Interviewer: A tryptophan stands out on the beta sheet of our target, the Escherichia coli iron-sulfur cluster assembly protein CyaY.

The target is: MNDSEFHRLADQLWLTIEERLDDWDGDSDIDCEINGGVLTITFENGSKIIINRQEPLHQVWLATKQGGYHFDLKGDEWICDRSGETFWDLLEQAATQQAGETVSFR

The starting antibody Fv is: VH: QVQLQQSGPRLVRPSQTLSLTCAISGDSVNKLFNLWSWIRQSPSRGLEWLGRTGYSPLWDNKYAVSVESRITVNPDTSRNQFTLQLNSVTPEDTALYYCARTDILNYSGGGFDYWGQGTLVTVSS VL: QSALTQPASVSGSPGQSITISCTGTSSDIGGGNYVHWYQQHPDKAPKVLLYENSKRPSGVSSRFSGSKSGNTASLTISGLQAEDQADYHCQSGVNIDNLVFGGGTKLTVL

Predicted complex (target, then binder):
């Protein structure tokens, strides 16, 4: 994977998350901010999820109240380099717990 | 190059407040993705994480359960430093105290990539 | 706040390989959390040796390697040298906040 392909694929993740949260119609407030390429999700209880990219490693990095995770692109999926779980599964699990209701990005 | 320089008194009497300062150069205390911790070391307990500040500008501070009722960690953005305040100390708080940085973007799970030089604090009457 | 278990001491001769274990629980190491290793020479602050189980910072020799299986992480030092004589600490946690260290291992090079 070259740098341009990484940027495009990471941009797709950011866009999907931002669009889903802009259209969010659940019971609790969820705010999304992108600053300097870093995506921050803030939940009603004050907790956060932080999503960033590590360009030299071609990795996406996820920090949640439940843990920190690094993802490599394997085929068409972003896979955690320590747990083997997908980016979307870990993001949805953390967001659901921190929101107190089901949150989906797919 | 990031450097952490510690300062503060080395002798504190029981029941008083232990106060230490960690000055940062080559980086900013006000950086969202860096966490700034205090860690202490004693022969009986080894290394022990005490707490941290970070997530500027929200300053989402966290403390170890063992000291959470007595500890405060404060950022000082104007001086580019952070402090430890540990109230109501006893001789069991005698230890070598370190400040340390976590780079959350590079060290998931709380690793410490830069450490201060250490300050031996004795709590004695 | 759980402590991680390390042997109190290990020893080896120059040129040998040694392994230092770090055993936690299903809540920390066994729960998929990262393990970090620090080297501490006498009268010095700890210095990161390995991070995220096995990654080496710039300037750390490839003689140092790490692995993790189940509740146990391991630091291996190959081609043991006199300057490797130091204390070695493992560290993990639950997430980025509930951090715990091992008791430390004194390595003696004979």
């Amino acid at each position: 994977m070259n740098d341009s392909e990484f940027h495009r694929l990471a941009d797709q993740l950011w866009l999907t998350i931002e669009e889903r949260l802009d259209d969010w119609d659940g019971d609790s407030d969820i705010d999304c901010e992108i600053n300097g390429g870093v995506l921050t999700i803030t939940f009603e209880n004050g907790s956060k999820i932080i999503i960033n990219r590590q360009e030299p490693l071609h990795q996406v990095w996820l920090a949640t109240k439940q843990g920190g995770y690094h993802f490599d692109l394997k085929g068409d999926e972003w896979i955690c380099d320590r747990s083997g779980e997908t980016f979307w599964d870990l993001l949805e699990q953390a967001a659901t717990q921190q929101a107190g209701e089901t949150v989906s990005f797919r | 190059q990031v450097q952490l320089q510690q300062s503060g008194p080395r002798l504190v009497r029981p029941s008083q407040t232990l106060s230490l300062t960690c000055a940062i150069s080559g980086d900013s205390v006000n950086k969202l993705f860096n966490l700034w911790s205090w860690i202490r070391q004693s022969p009986s307990r080894g290394l022990e994480w005490l707490g941290r500040t970070g997530y500027s500008p929200l300053w989402d501070n966290k403390y170890a359960v063992s000291v959470e009722s007595r500890i405060t960690v404060n950022p000082d953005t104007s001086r580019n430093q952070f402090t430890l305040q540990l109230n109501s100390v006893t001789p069991e708080d005698t230890a070598l105290y370190y400040c340390a940085r976590t780079d959350i973007l590079n060290y998931s799970g709380g690793g410490f990539d830069y450490w201060g030089q250490g300050t031996l604090v004795t709590v004695s009457s | 706040q759980s402590a991680l278990t390390q042997p109190a001491s290990v020893s080896g001769s120059p040129g040998q390989s040694i392994t230092i274990s770090c055993t936690g629980t299903s809540s920390d190491i066994g729960g998929g959390n990262y393990v970090h290793w620090y080297q501490q020479h006498p009268d010095k602050a700890p210095k990161v040796l390995l991070y995220e189980n096995s990654k080496r910072p710039s300037g750390v020799s490839s003689r140092f390697s790490g692995s993790k299986s189940g509740n146990t992480a391991s630091l291996t030092i190959s081609g043991l040298q006199a300057e490797d004589q130091a204390d070695y600490h493992c560290q993990s946690g639950v997430n980025i906040d509930n951090l715990v260290f091992g008791g430390g291992t004194k390595l003696t090079v004979l």

Designer: All structures and outcomes here are computed predictions, not measurements. H: and L: mark the binder's heavy and light chains, each numbered sequentially; unprefixed residues are the target's.

Interviewer: Does H:N106F/L:N95G compromise recognition?

Designer: Yes, predicted recognition suffers. CDR-H3 gains an aromatic ring and CDR-L3 loses an amide, but neither design docks reliably, so contacts cannot explain why.

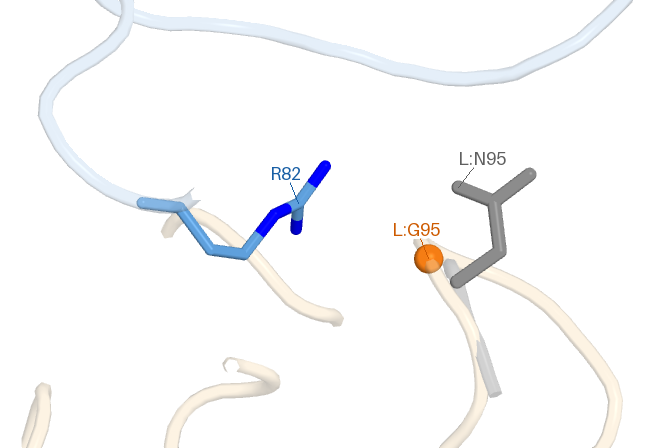
L:N95G near Arg82, with the old binder overlaid on the new pose (old side chain gray, new orange, target blue). In every panel, a dashed line is a polar contact in that particular model; a bond that most other predictions lack is treated as absent in the text.

Interviewer: Would H:P57G leave binding unaffected?

Designer: No, predicted binding rises greatly, making this the best design so far. A well-defined pose appears, with H:Gly57 of CDR-H2 just grazing Gly46 and Ser47. With so little contact, the benefit probably comes from freeing the backbone, letting neighboring H:Ser56 pair with the strand at Lys48.

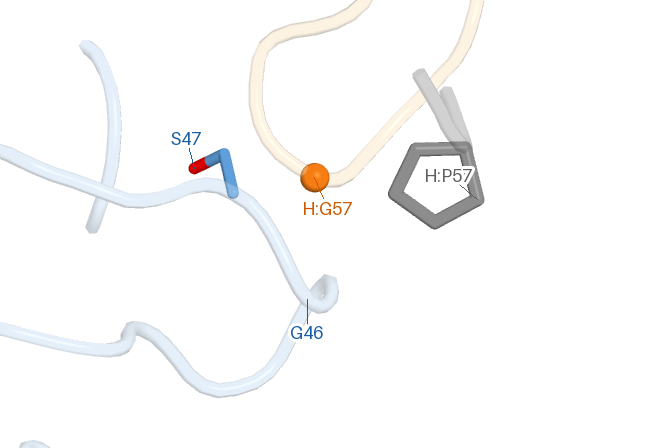
H:P57G near Gly46 and Ser47, with the old binder overlaid on the new pose.

Interviewer: Could H:I104V/H:S108A boost affinity?

Designer: No, predicted binding stays level, so neither is kept. In CDR-H3, valine rests on Gly67 as isoleucine does. Alanine gives up serine's Tyr69 contact and hydrogen bond to His70, suggesting both are dispensable.

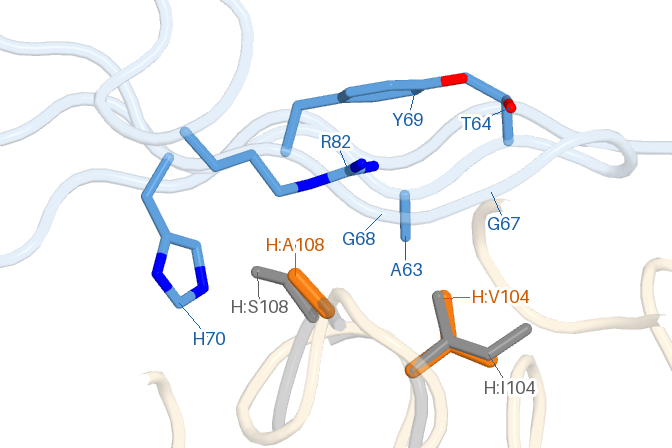
H:I104V/H:S108A beside Gly67, Gly68, Tyr69 and His70.

Interviewer: Does H:G57H/H:L58Y bind more tightly or more loosely than the best design so far?

Designer: Far more loosely, in the prediction. H:Leu58 lies against Asn45 and Ser47 beforehand; afterward, no reliable pose remains. The rings may crowd this turn, though neither can be blamed alone.

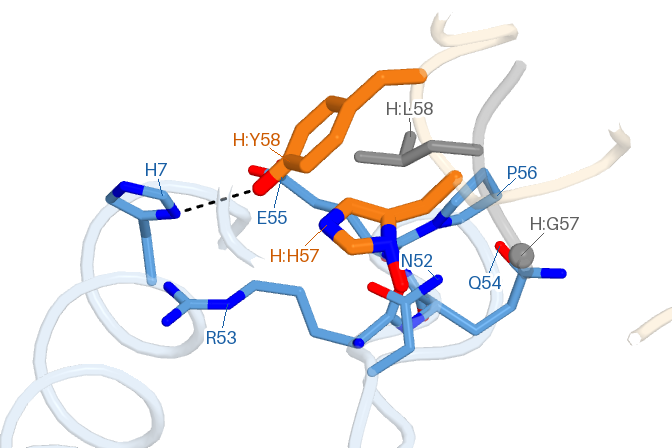
H:G57H/H:L58Y near Asn52, Arg53 and Gln54, with the old binder overlaid on the new pose.

Interviewer: After H:S108Q/L:I96L, does the binder attach better?

Designer: No, it is predicted to attach less well. Glutamine adds hydrogen bonds to Asp81 and the His70 backbone. However, L:Ile96 sits against Gln66 and Gly67, whereas leucine only brushes Lys65 and Gln66. The lost packing may outweigh the added bonds.

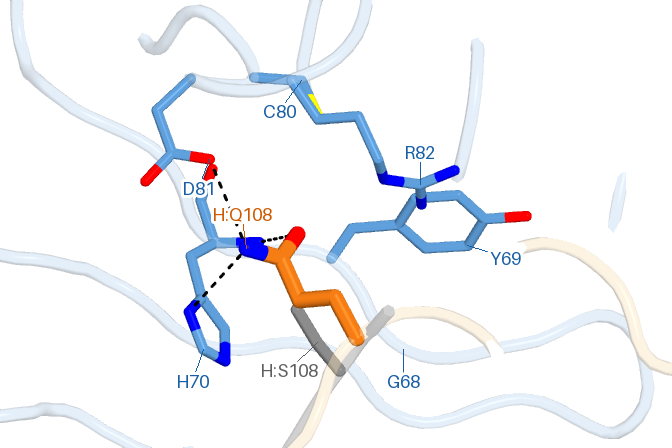
H:S108Q beside Gly68, Tyr69, His70 and Asp81.

Interviewer: Does H:S56F compromise recognition?

Designer: Yes, predicted recognition falls sharply. Serine touches Lys65 and forms a backbone hydrogen bond with Lys48. Phenylalanine instead meets Ile50, Ala63 and Asn52 in a different pose, suggesting that the original arrangement cannot accommodate its ring.

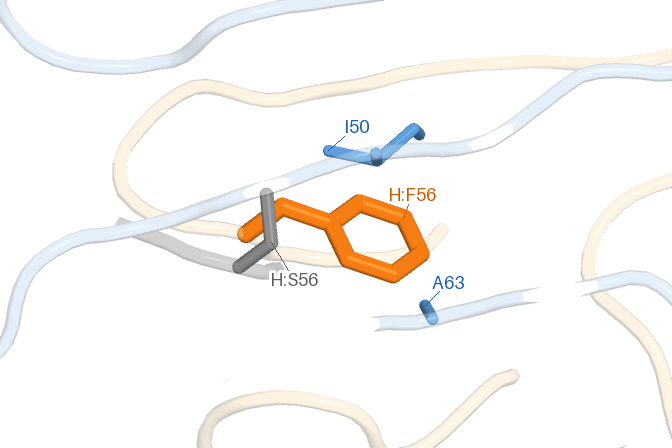
H:S56F near Ile50 and Ala63, with the old binder overlaid on the new pose.

Interviewer: Would H:I104L/H:L105W leave binding unaffected?

Designer: Yes, predicted binding is essentially unchanged, and the pair is dropped. H:Leu104 keeps the Gly67 contact. Where H:Leu105 touches only Ile50, tryptophan also reaches Asn52, Trp61, Leu62 and Ala63, and its backbone bonds to His70. The broader contact brings no net gain.

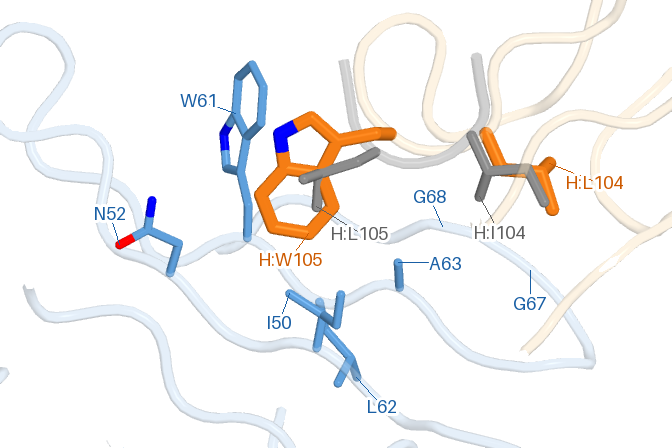
H:I104L/H:L105W beside Ile50, Trp61, Ala63 and Gly67.

Interviewer: Could H:S56V/H:L105I boost affinity?

Designer: Yes, predicted binding rises slightly, and both carry forward. Valine keeps the Lys48 bond and Lys65 contact, and its branched shape may suit strand pairing. Isoleucine trades Ile50 packing for a backbone hydrogen bond to His70. Either could be responsible.

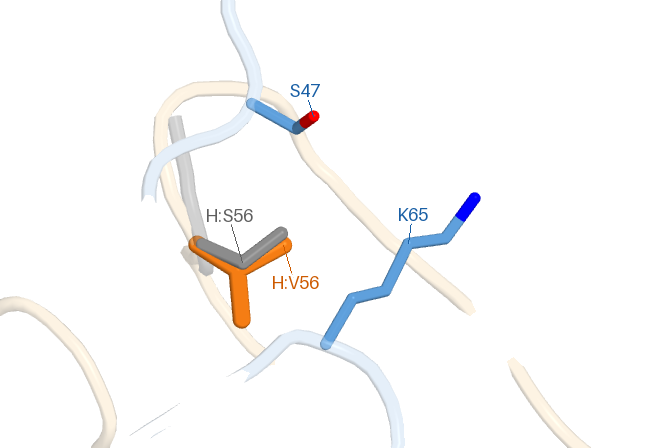
H:S56V beside Ser47 and Lys65.

Interviewer: Does H:I105L/H:N106K bind more tightly or more loosely?

Designer: Slightly more tightly, as modelled, giving the best design so far. The restored leucine keeps the His70 bond and now covers Trp61, Leu62 and Ala63, plausibly a better hydrophobic fit. Lysine, like asparagine, only skims Trp61 and His70, but its contribution cannot be separated out.

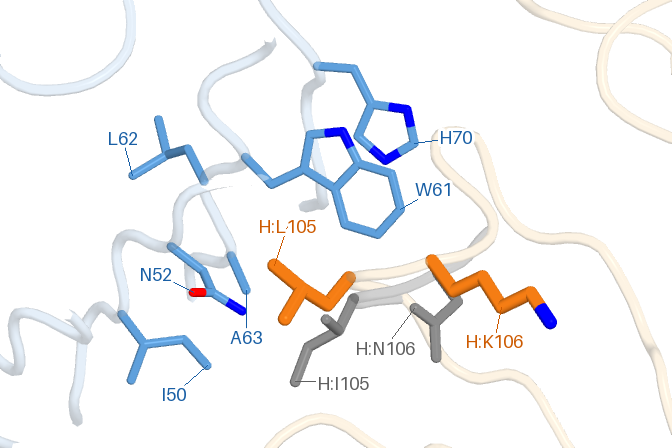
H:I105L/H:N106K beside Trp61, Leu62, Ala63 and His70.

Interviewer: After H:V56L, does the binder attach better?

Designer: No, predicted attachment is about as before, so valine stays. Leucine preserves the Lys48 backbone bond and Lys65 contact, which may matter more than its exact shape.

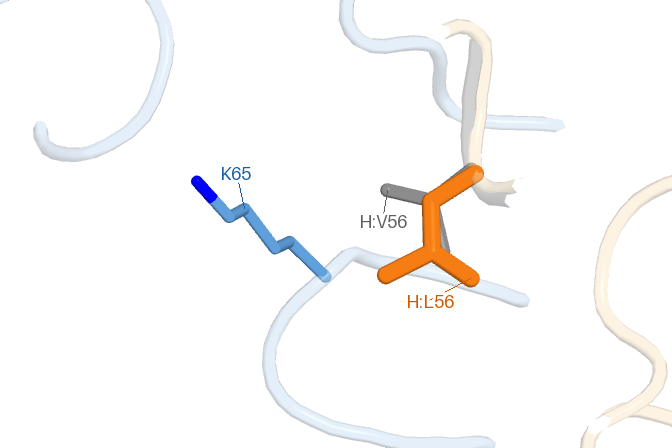
H:V56L beside Lys65.

Interviewer: Does H:S108A/H:G109D compromise recognition?

Designer: No, predicted recognition is unaffected, and neither is kept. Alanine exchanges Tyr69 contact for packing and a backbone hydrogen bond at Gly68. Aspartate leans on Arg82, which glycine only grazes, but forms no salt bridge.

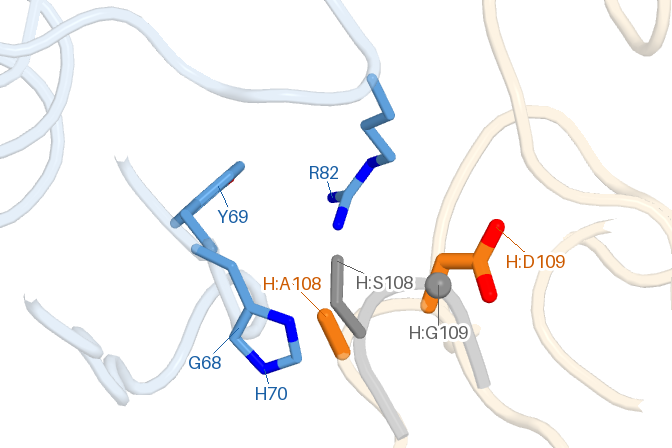
H:S108A/H:G109D beside Gly68, Tyr69, His70 and Arg82.

Interviewer: Would H:I104E/L:N95Q leave binding unaffected?

Designer: No, predicted binding drops. Glutamate replaces Gly67 packing with a hydrogen bond to the Gly68 backbone, while H:Leu105 loses its hold on Trp61, Ala63 and His70. L:Gln95 remains peripheral. A charge here may unsettle CDR-H3, though this trial does not isolate it.

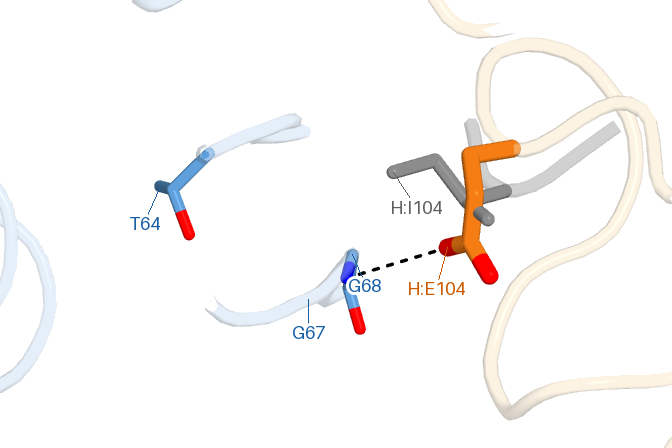
H:I104E beside Thr64, Gly67 and Gly68.

Interviewer: Could H:L105W alone boost affinity?

Designer: No, it reduces predicted binding. Tryptophan keeps leucine's contacts and adds Ile50 and Asn52, but H:Phe33, H:Val56 and H:Leu58 lose packing against Lys48, Lys65 and Ser47, respectively. In this background, its bulk may push the other loops away.

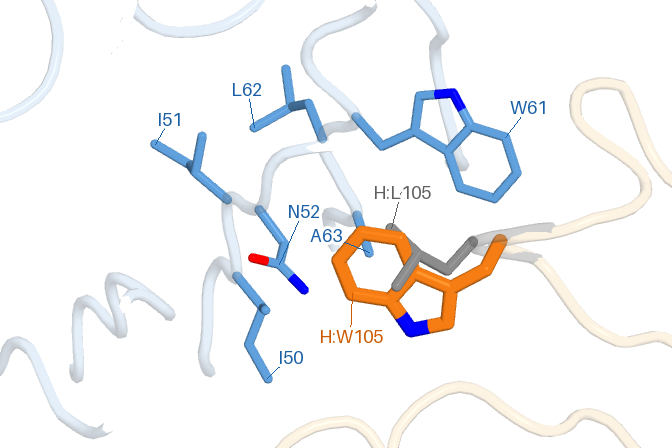
H:L105W beside Ile50, Asn52, Trp61 and Ala63.

Interviewer: Does H:I104Q bind more tightly or more loosely?

Designer: Neither; predicted binding is similar, so isoleucine stays. Glutamine retains Gly67 packing and bonds to the Thr64 backbone, so a neutral polar group seems tolerable here.

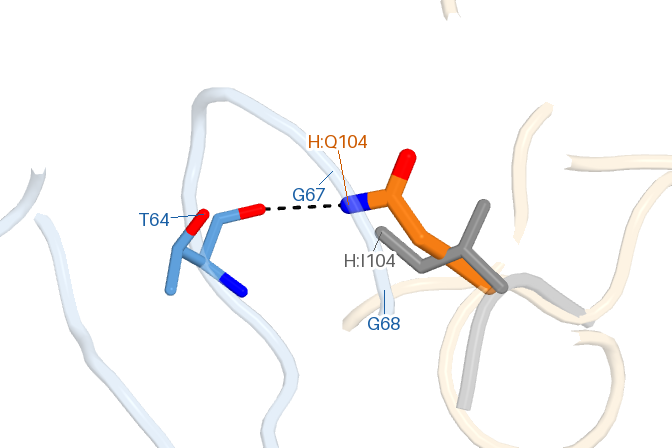
H:I104Q beside Thr64, Gly67 and Gly68.

Interviewer: After H:F33M/L:E52L, does the binder attach better?

Designer: Yes, slightly better in the prediction, and both are kept. In CDR-H1, methionine covers the same residues as phenylalanine: Lys48, Ile49, Ile50, Ala63 and Thr64. In CDR-L2, leucine grazes His70 as glutamate does. H:Ile104 gains contact with Ala63. Methionine's flexibility or the removal of a negative charge near Asp81 could help, but the contacts do not settle which.

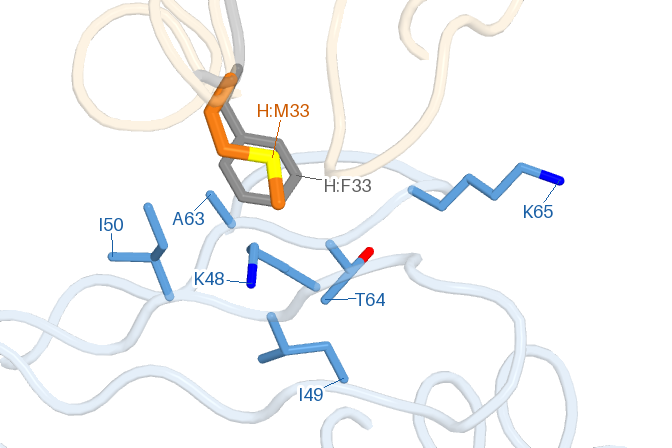
H:F33M beside Lys48, Ile49, Ile50, Ala63 and Thr64.

Interviewer: Which design ranks best overall?

Designer: The one carrying H:F33M/H:S56V/H:P57G/H:N106K/L:E52L, predicted to bind far better than the start: VH: QVQLQQSGPRLVRPSQTLSLTCAISGDSVNKLMNLWSWIRQSPSRGLEWLGRTGYVGLWDNKYAVSVESRITVNPDTSRNQFTLQLNSVTPEDTALYYCARTDILKYSGGGFDYWGQGTLVTVSS VL: QSALTQPASVSGSPGQSITISCTGTSSDIGGGNYVHWYQQHPDKAPKVLLYLNSKRPSGVSSRFSGSKSGNTASLTISGLQAEDQADYHCQSGVNIDNLVFGGGTKLTVL

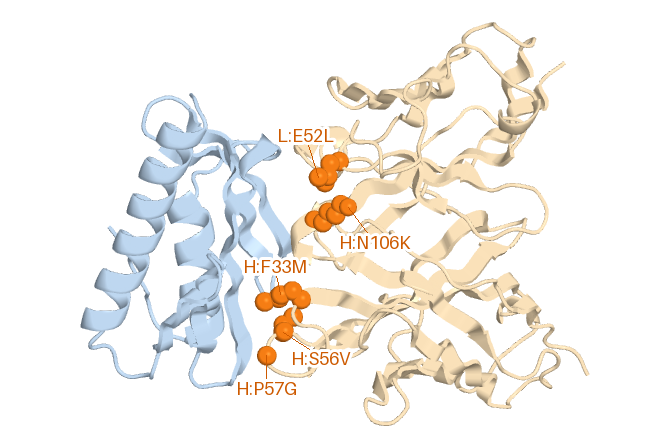
The final complex, with the target pale blue, the binder pale orange and side chains differing from the start as orange spheres.

Interviewer: What does this target want from a binder?

Designer: Above all, the predictions favor H:Gly57 beside a compact or aliphatic residue, such as H:Val56, whose backbone pairs with Lys48. They favor hydrophobic cover for the sheet: H:Leu32 and H:Met33 over Ile50, H:Leu105 over Trp61 and Ala63, and L:Ile96 and an uncharged residue like H:Ile104 against Gly67. A small residue such as H:Ser108 suits Gly68. Around the edges, H:Asp60 forms a salt bridge with Lys65, while L:Tyr34 and L:Asn33 hydrogen-bond to Asp81 and Arg82.

They disfavor proline in place of H:Gly57, aromatic substitutions around that turn, tryptophan in place of H:Leu105, and possibly a negative charge in place of H:Ile104. Extra contacts seem to offer little when they cost existing packing.